The target is virulence-associated protein A' from Dichelobacter nodosus, or possibly one domain of it, and the binder is a nanobody.

Target sequence: MAPQRMKNPPHPGLLIKSDLDGLGINITEAAKALDVTRAALSEIINGKRGISAKMAWKLSKAFTNSDPEFWLALQAKYDLSQVGEQCADKVRVLWQPSSLDNEGIEVNSSENKVK

Starting nanobody: QVQLQESGGGLVQAGGSLRLSCAASERTDDFGVLGWFRQGPGKEREFAAAIIVIVDYPYYADSVKGRFTISRDNDKNTVYLQMNSLKPDDTAVYYCAALEDLRIARYFNPSDYDYWGQGTQVTVSS

Predicted complex (target, then binder):
């Protein structure tokens, strides 16, 4: 079995719901606090809509011990888990590293960065 | 049953550094959150650092931000806490903890964690 890119990541909406349930906040109340419609929040919670950058900012404001980068990272992990590598089966390799013929020969670009 | 064992505590001078390790009986990828808590003399157990495993995203208490770094090595079943620029106020018993399920809004709350180590003493002398 190939290593999974990530194990069974939950849709970020499930985690939002879990936190709201733990706080005793219903979806209508949460939607008002987030300045979104109840329908929009329901779609996110039920896994039918992802977290946009705008929503990530709103979530970080509502859950002050989180930040927008975290919410977007969580969405990205979920998105990748929903798509297998076979989506790229027809993609042609455009570049790959050629093996260095001799370690050290490339040392001389030398500037501030090592490639 | 999950077991957590801290090591690396000790006596260190103010301004010094120390690295704590927490050996887990399972791979660290199997948890939702891995965390470090501390309890100073006469104080309640308080949050220090956590890592949200699925995205390797760290969170820190304000009192340790910029000085402490949480990390993990899944191949070694180990969680680390690198502590730099230590102050006498950092003197505490440090506990490793694991939360099986992911709880984003509650990673700072010790009562939400499922498993705990026995603790390791860190003493920072002035």
């Amino acid at each position: 079995m190939a290593p999974q890119r990530m194990k069974n990541p939950p849709h970020p909406g499930l985690l939002i719901k879990s936190d709201l349930d733990g706080l005793g906040i219903n979806i209508t109340e949460a939607a008002k606090a987030l300045d979104v419609t109840r329908a929009a929040l329901s779609e996110i919670i039920n896994g039918k809509r992802g977290i946009s950058a705008k929503m990530a900012w709103k979530l970080s404001k509502a859950f002050t011990n989180s930040d927008p980068e975290f919410w977007l990272a969580l969405q990205a992990k979920y998105d990748l888990s929903q798509v297998g590598e076979q989506c790229a089966d027809k993609v042609r390799v455009l570049w790959q590293p050629s093996s260095l013929d001799n370690e050290g020969i490339e040392v001389n670009s030398s500037e501030n960065k090592v490639k | 049953q999950v077991q957590l064992q801290e090591s690396g505590g000790g006596l260190v001078q103010a301004g010094g550094s120390l690295r704590l390790s927490c050996a887990a009986s399972e791979r660290t990828d199997d948890f939702g959150v891995l965390g470090w808590f501390r309890q100073g003399p006469g104080k309640e157990r308080e949050f220090a650092a956590a890592i949200i495993v699925i995205v390797d995203y760290p969170y820190y208490a304000d009192s340790v931000k910029g000085r402490f770094t949480i990390s993990r090595d899944n191949d070694k079943n180990t969680v680390y806490l690198q502590m730099n620029s230590l102050k006498p106020d950092d003197t505490a018993v440090y506990y490793c903890a694991a939360l099986e399920d992911l709880r984003i809004a509650r990673y700072f709350n010790p009562s939400d964690y499922d498993y705990w180590g026995q603790g390791t003493q860190v003493t920072v002398s002035s």

The site combined helical target residues, including Leu15, Asp19, Glu69, Phe70, Trp71 and Leu74, with loop residues such as Pro9, Asn65 and Asp67. Numbering is sequential along each chain, with no antibody scheme. All structures and outcomes here were computed rather than measured. Each mutant was made from, and compared with, the best design so far, called the baseline. Substitutions always refer to the nanobody.

## Mutant 1: I104K

Ile104, in CDR3, lay against the target's Leu15, Phe70 and Trp71. With lysine there, the modelled interface deteriorated. Lys104 found no steady partner, the nanobody shifted, and its Ala105 lost a backbone hydrogen bond to target Asn65, although its Arg103 now met target Leu14. A charged side chain probably suited this hydrophobic patch poorly.

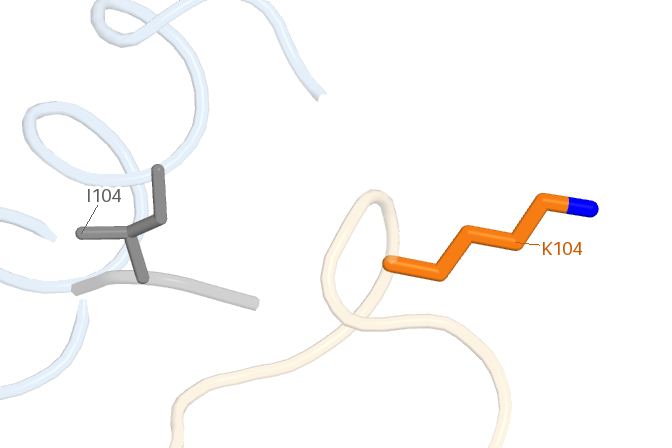
I104K, with the old side chain gray and the new one orange; target residues, blue in these close-ups, are too distant to appear here. Here and below, any dashes link polar atoms that lie close in one sampled model; the text goes by what most predictions agree on, which may be fewer bonds.

## Mutant 2: V55F+Y57F

In CDR2, Val55 touched the target's Phe70, Ala73, Leu74 and Lys77, while Tyr57 hydrogen-bonded to Asp67 and rested on Asp67, Glu69 and Phe70. The mutant scored far below the baseline. No reliable pose emerged. A phenyl ring may have been too bulky for valine's place against the helix, but the two substitutions could not be judged separately.

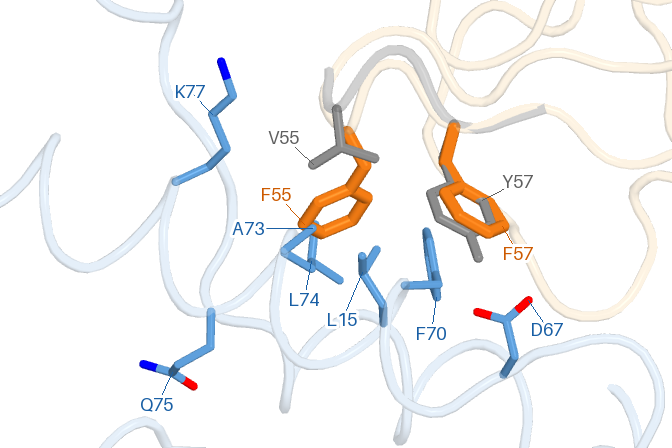
V55F+Y57F, overlaid on the baseline pose near target Asp67, Phe70, Ala73, Leu74 and Lys77.

## Mutant 3: I52N+R103V

Ile52 in CDR2 contacted the target's Phe70, and Arg103 in CDR3 only grazed its Asp19. This pair was predicted to bind much more weakly. Its placement was uncertain. Putting a polar amide beside an aromatic ring, or removing a positive charge near an aspartate, could each have contributed.

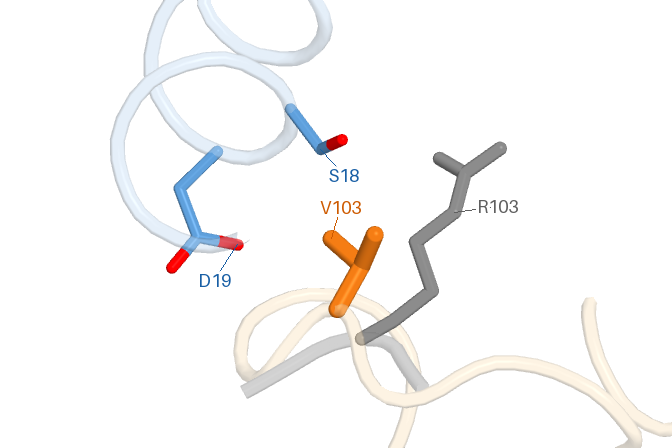
R103V, with target Ser18 and Asp19.

## Mutant 4: Y57F+Y59K

These substitutions removed the Tyr57 hydroxyl near target Asp67 and replaced Tyr59, a CDR2 residue lying on the target's Ser66 and Phe70. The result was inferior by the score. There was no dependable pose to inspect. Lysine may have been a poor replacement for a ring beside Phe70, though Y57F, again not tested alone, could have shared the blame.

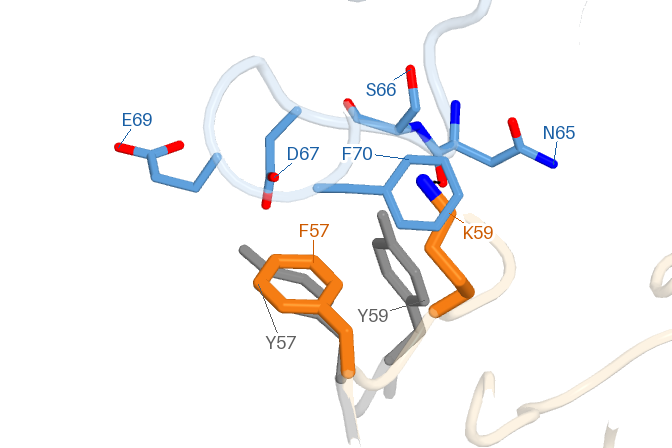
Y57F+Y59K, with target Asn65, Ser66, Asp67, Glu69 and Phe70.

## Mutant 5: I52A

Here Ile52, a neighbor of target Phe70, was shortened on its own. Predicted binding weakened. Ala52 hardly reached the ring, and the nanobody lost both Tyr59's contact with Ser66 and Ala105's backbone hydrogen bond to Asn65, while Ile104 gained one to Asp19. Isoleucine's bulk probably helped cover Phe70 and seat the surrounding loops.

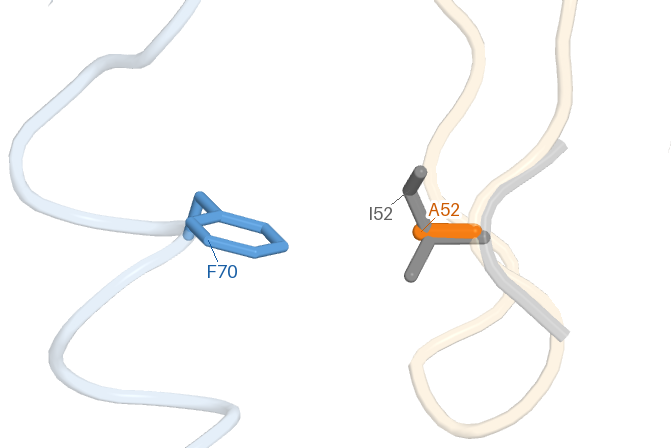
I52A, with target Phe70.

## Mutant 6: Y57E+F108I

Tyr57 sat against the target's Asp67, Glu69 and Phe70, and Phe108 in CDR3 against its Asn65. The modelled interface deteriorated sharply. The nanobody could not be placed with confidence. Glutamate would have brought negative charge beside two acidic target residues and removed an aromatic surface, a plausible cause, although F108I came with it.

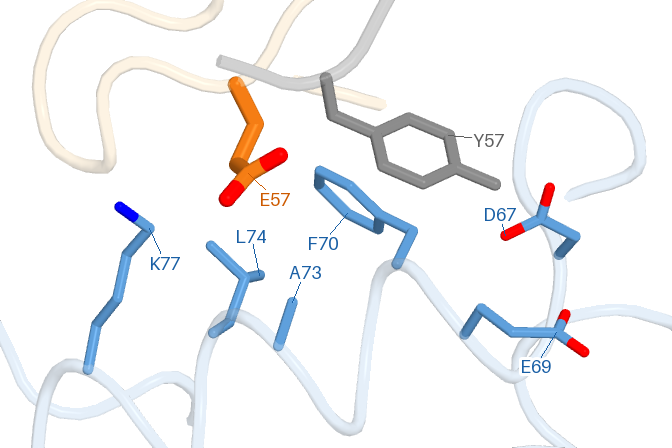
Y57E, with target Asp67, Glu69, Phe70, Ala73, Leu74 and Lys77.

## Mutant 7: L102D+F108R

Both substitutions introduced charge into CDR3, where Leu102 had touched target Leu15 and Phe108 had touched target Asn65. The mutant scored below the baseline. It gave no trustworthy pose. Burying aspartate against leucine would be costly, but an effect of the arginine could not be excluded.

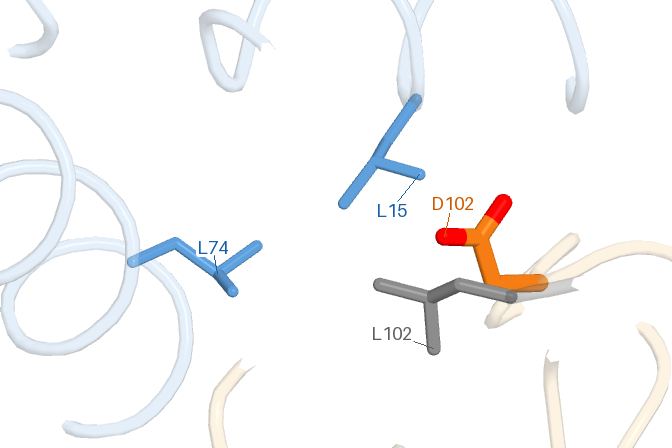
L102D, with target Leu15 and Leu74.

## Mutant 8: A105S+F108Q

Ala105 rested on target Asp19 and made backbone hydrogen bonds to Asp19 and Asn65; Phe108 also lay on Asn65. This mutant was superior by the score and became the baseline. Ser105 hydrogen-bonded to Asp19, while Gln108 only brushed Asn65. A small hydroxyl is a natural partner for a carboxylate, and glutamine may have suited the polar loop, but neither substitution could be credited alone.

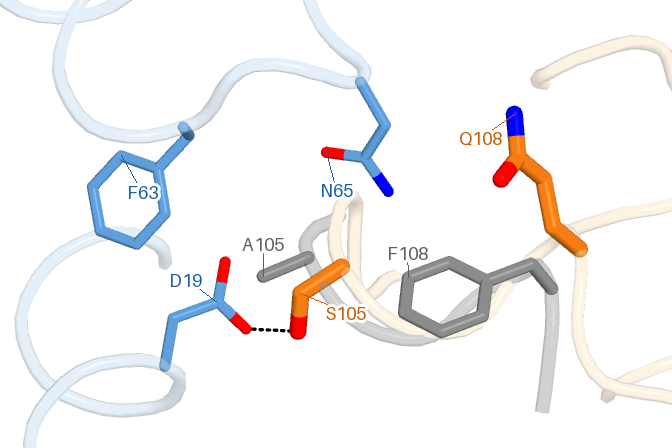
A105S+F108Q, with target Asp19, Phe63 and Asn65.

## Mutant 9: I54L

In the new baseline, Ile54 of CDR2 contacted the target's Pro9 and Lys77. Leucine left the score essentially unchanged and was not kept. Leu54 retained both partners and reached Met6 as well, suggesting that the exact shape of this side chain mattered little.

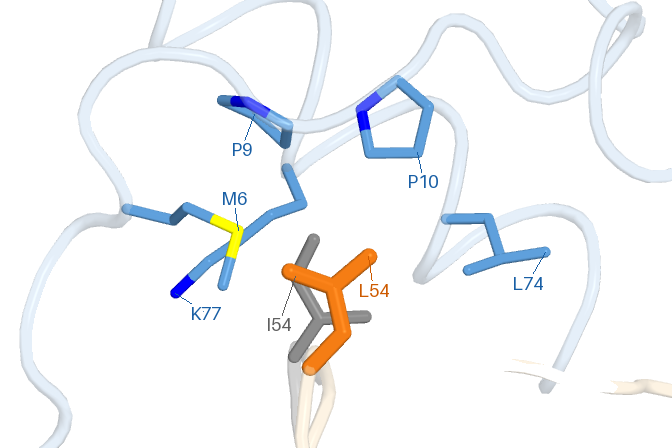
I54L, with target Met6, Pro9, Pro10, Leu74 and Lys77.

## Mutant 10: D30Y+Y57G

Asp30 in CDR1 only skimmed target Arg5 in this baseline, whereas Tyr57 still engaged Asp67, Glu69 and Phe70. Predicted binding was far weaker. No convincing pose remained. Glycine removed the whole side chain at position 57 and may have loosened the loop, which seemed the likelier cause, though D30Y was never separated from it.

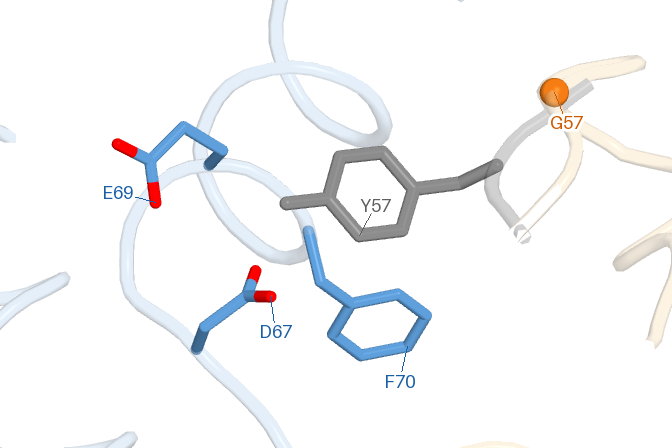
Y57G, with target Asp67, Glu69 and Phe70.

## Mutant 11: Y107H

Tyr107, in CDR3, leaned on target Asn65 and hydrogen-bonded to its backbone. The histidine version was inferior by the score. His107 still touched Asn65, now joined by the nanobody's Tyr59, but the hydrogen bond was gone. The shorter side chain probably could not span the distance that tyrosine's hydroxyl had reached.

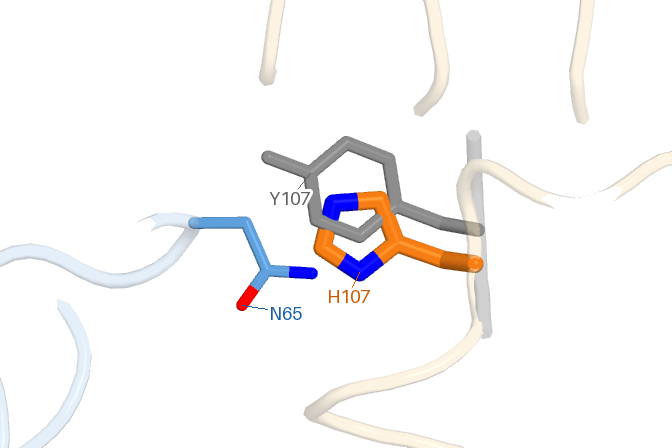
Y107H, with target Asn65.

## Mutant 12: I54T+E100W

Ile54 lay on the target's Pro9 and Lys77, and Glu100 in CDR3 had no consistent partner. The mutant scored about level with the baseline, which was retained. Thr54 made only faint contact with Met6, Leu74 and Lys77, while Trp100 and the nanobody's Asp30 both settled against target Arg5. Gains and losses may have cancelled, or both positions may have contributed little.

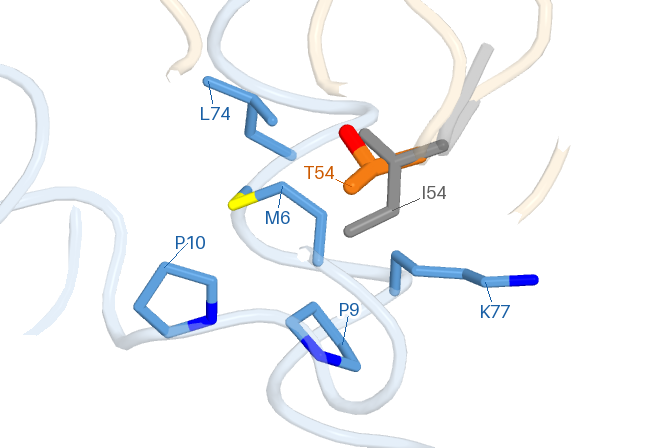
I54T, with target Met6, Pro9, Pro10, Leu74 and Lys77.

## Mutant 13: Y57W+L102F

Tyr57 hydrogen-bonded to target Asp67 and covered Glu69 and Phe70; Leu102 touched target Leu15. With larger aromatic side chains at both positions, the modelled interface improved greatly, and the mutant became the baseline.

Trp57 lay along Glu69, Phe70 and Ala73, and Phe102 contacted Phe70. The nanobody's Tyr59 took over Asp67, resting on it and hydrogen-bonding to its side chain and backbone. Position 57 therefore did not have to supply that bond itself. Fuller enclosure of Phe70 probably helped, though the share of each substitution was unknown.

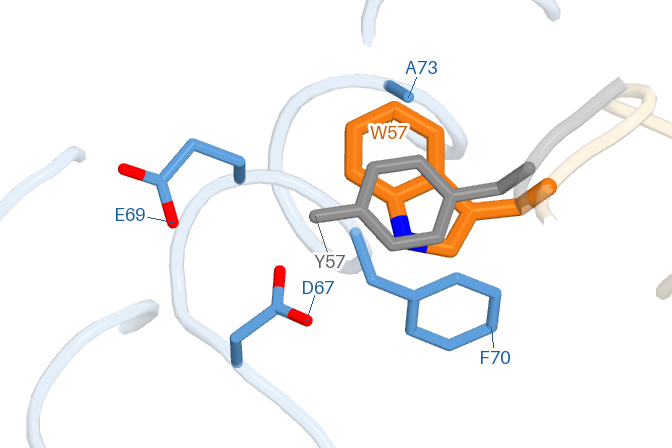
Y57W, with target Asp67, Glu69, Phe70 and Ala73.

## Mutant 14: R103K+I104F

By now Arg103 hydrogen-bonded to target Ser18 and touched Asp19. Ile104 made backbone hydrogen bonds to Asp19 and Asn65 and nestled among Asp19, Phe63, Ser66, Phe70 and Trp71. The double mutant was predicted to bind more weakly.

The nanobody shifted, leaving Lys103 barely at Ser18 and Phe104 against Leu15. Tyr59 lost its packing and backbone bond with Asp67, Phe102 moved from Phe70 to Pro10, and Ile54 picked up Lys77. Phenylalanine may have been too large for isoleucine's niche, although losing the arginine could also have mattered.

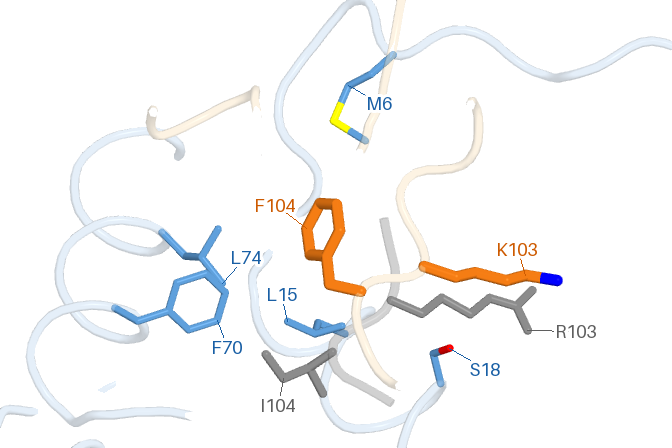
R103K+I104F, with the old binder overlaid on the mutant's pose near target Met6, Leu15, Ser18, Phe70 and Leu74.

## Mutant 15: D112H

Asp112, late in CDR3, had no lasting contact with the target. The mutant scored above the baseline and replaced it. His112 made no steady contact either, and the nanobody's Ile104 no longer touched target Phe70, so the contacts did not explain the gain.

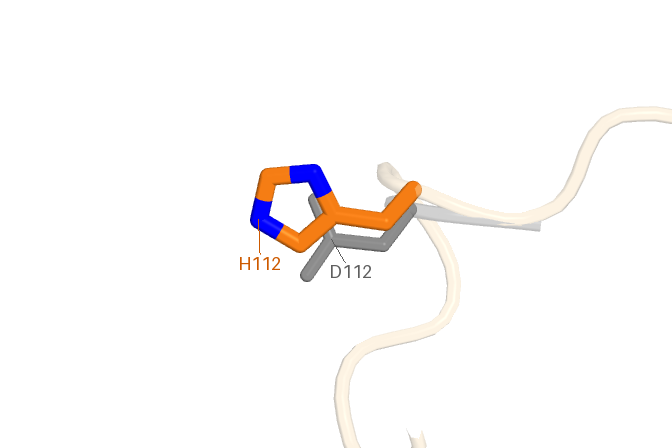
D112H, with no target residue near enough to be drawn.

## The resulting design

The best design overall carried Y57W+L102F+A105S+F108Q+D112H. It scored far above the starting nanobody, and its interface was predicted with confidence.

Final sequence: QVQLQESGGGLVQAGGSLRLSCAASERTDDFGVLGWFRQGPGKEREFAAAIIVIVDWPYYADSVKGRFTISRDNDKNTVYLQMNSLKPDDTAVYYCAALEDFRISRYQNPSHYDYWGQGTQVTVSS

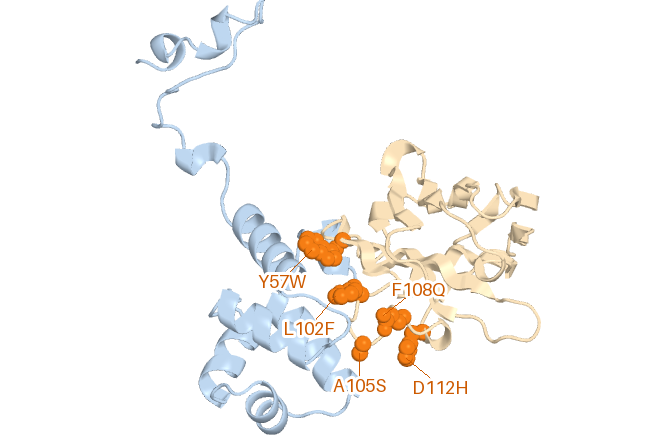
The final complex, with the target pale blue, the nanobody pale orange and the side chains that differ from the start as orange spheres.

## What this target asks of a binder

The predictions favored a hydrophobic and aromatic cover for target Phe70, supplied by the nanobody's Ile52, Val55, Trp57, Tyr59 and Phe102, with Tyr59 also bonding to Asp67. At the target's Asp19 and Asn65 they favored well-placed hydrogen bonds: from the backbone of Ile104, whose side chain reached Phe63 and Trp71, from a small Ser105, and from a full-length Tyr107. Arg103 and Gln108 lined this polar region. Position 54 was tolerant, and the preference for His112 remained unexplained.

Single substitutions argued against lysine at 104, alanine at 52 and histidine at 107. Paired ones cautioned, less firmly, against phenylalanine at 55 or 104, glutamate or glycine at 57, asparagine at 52, lysine at 59 and aspartate at 102.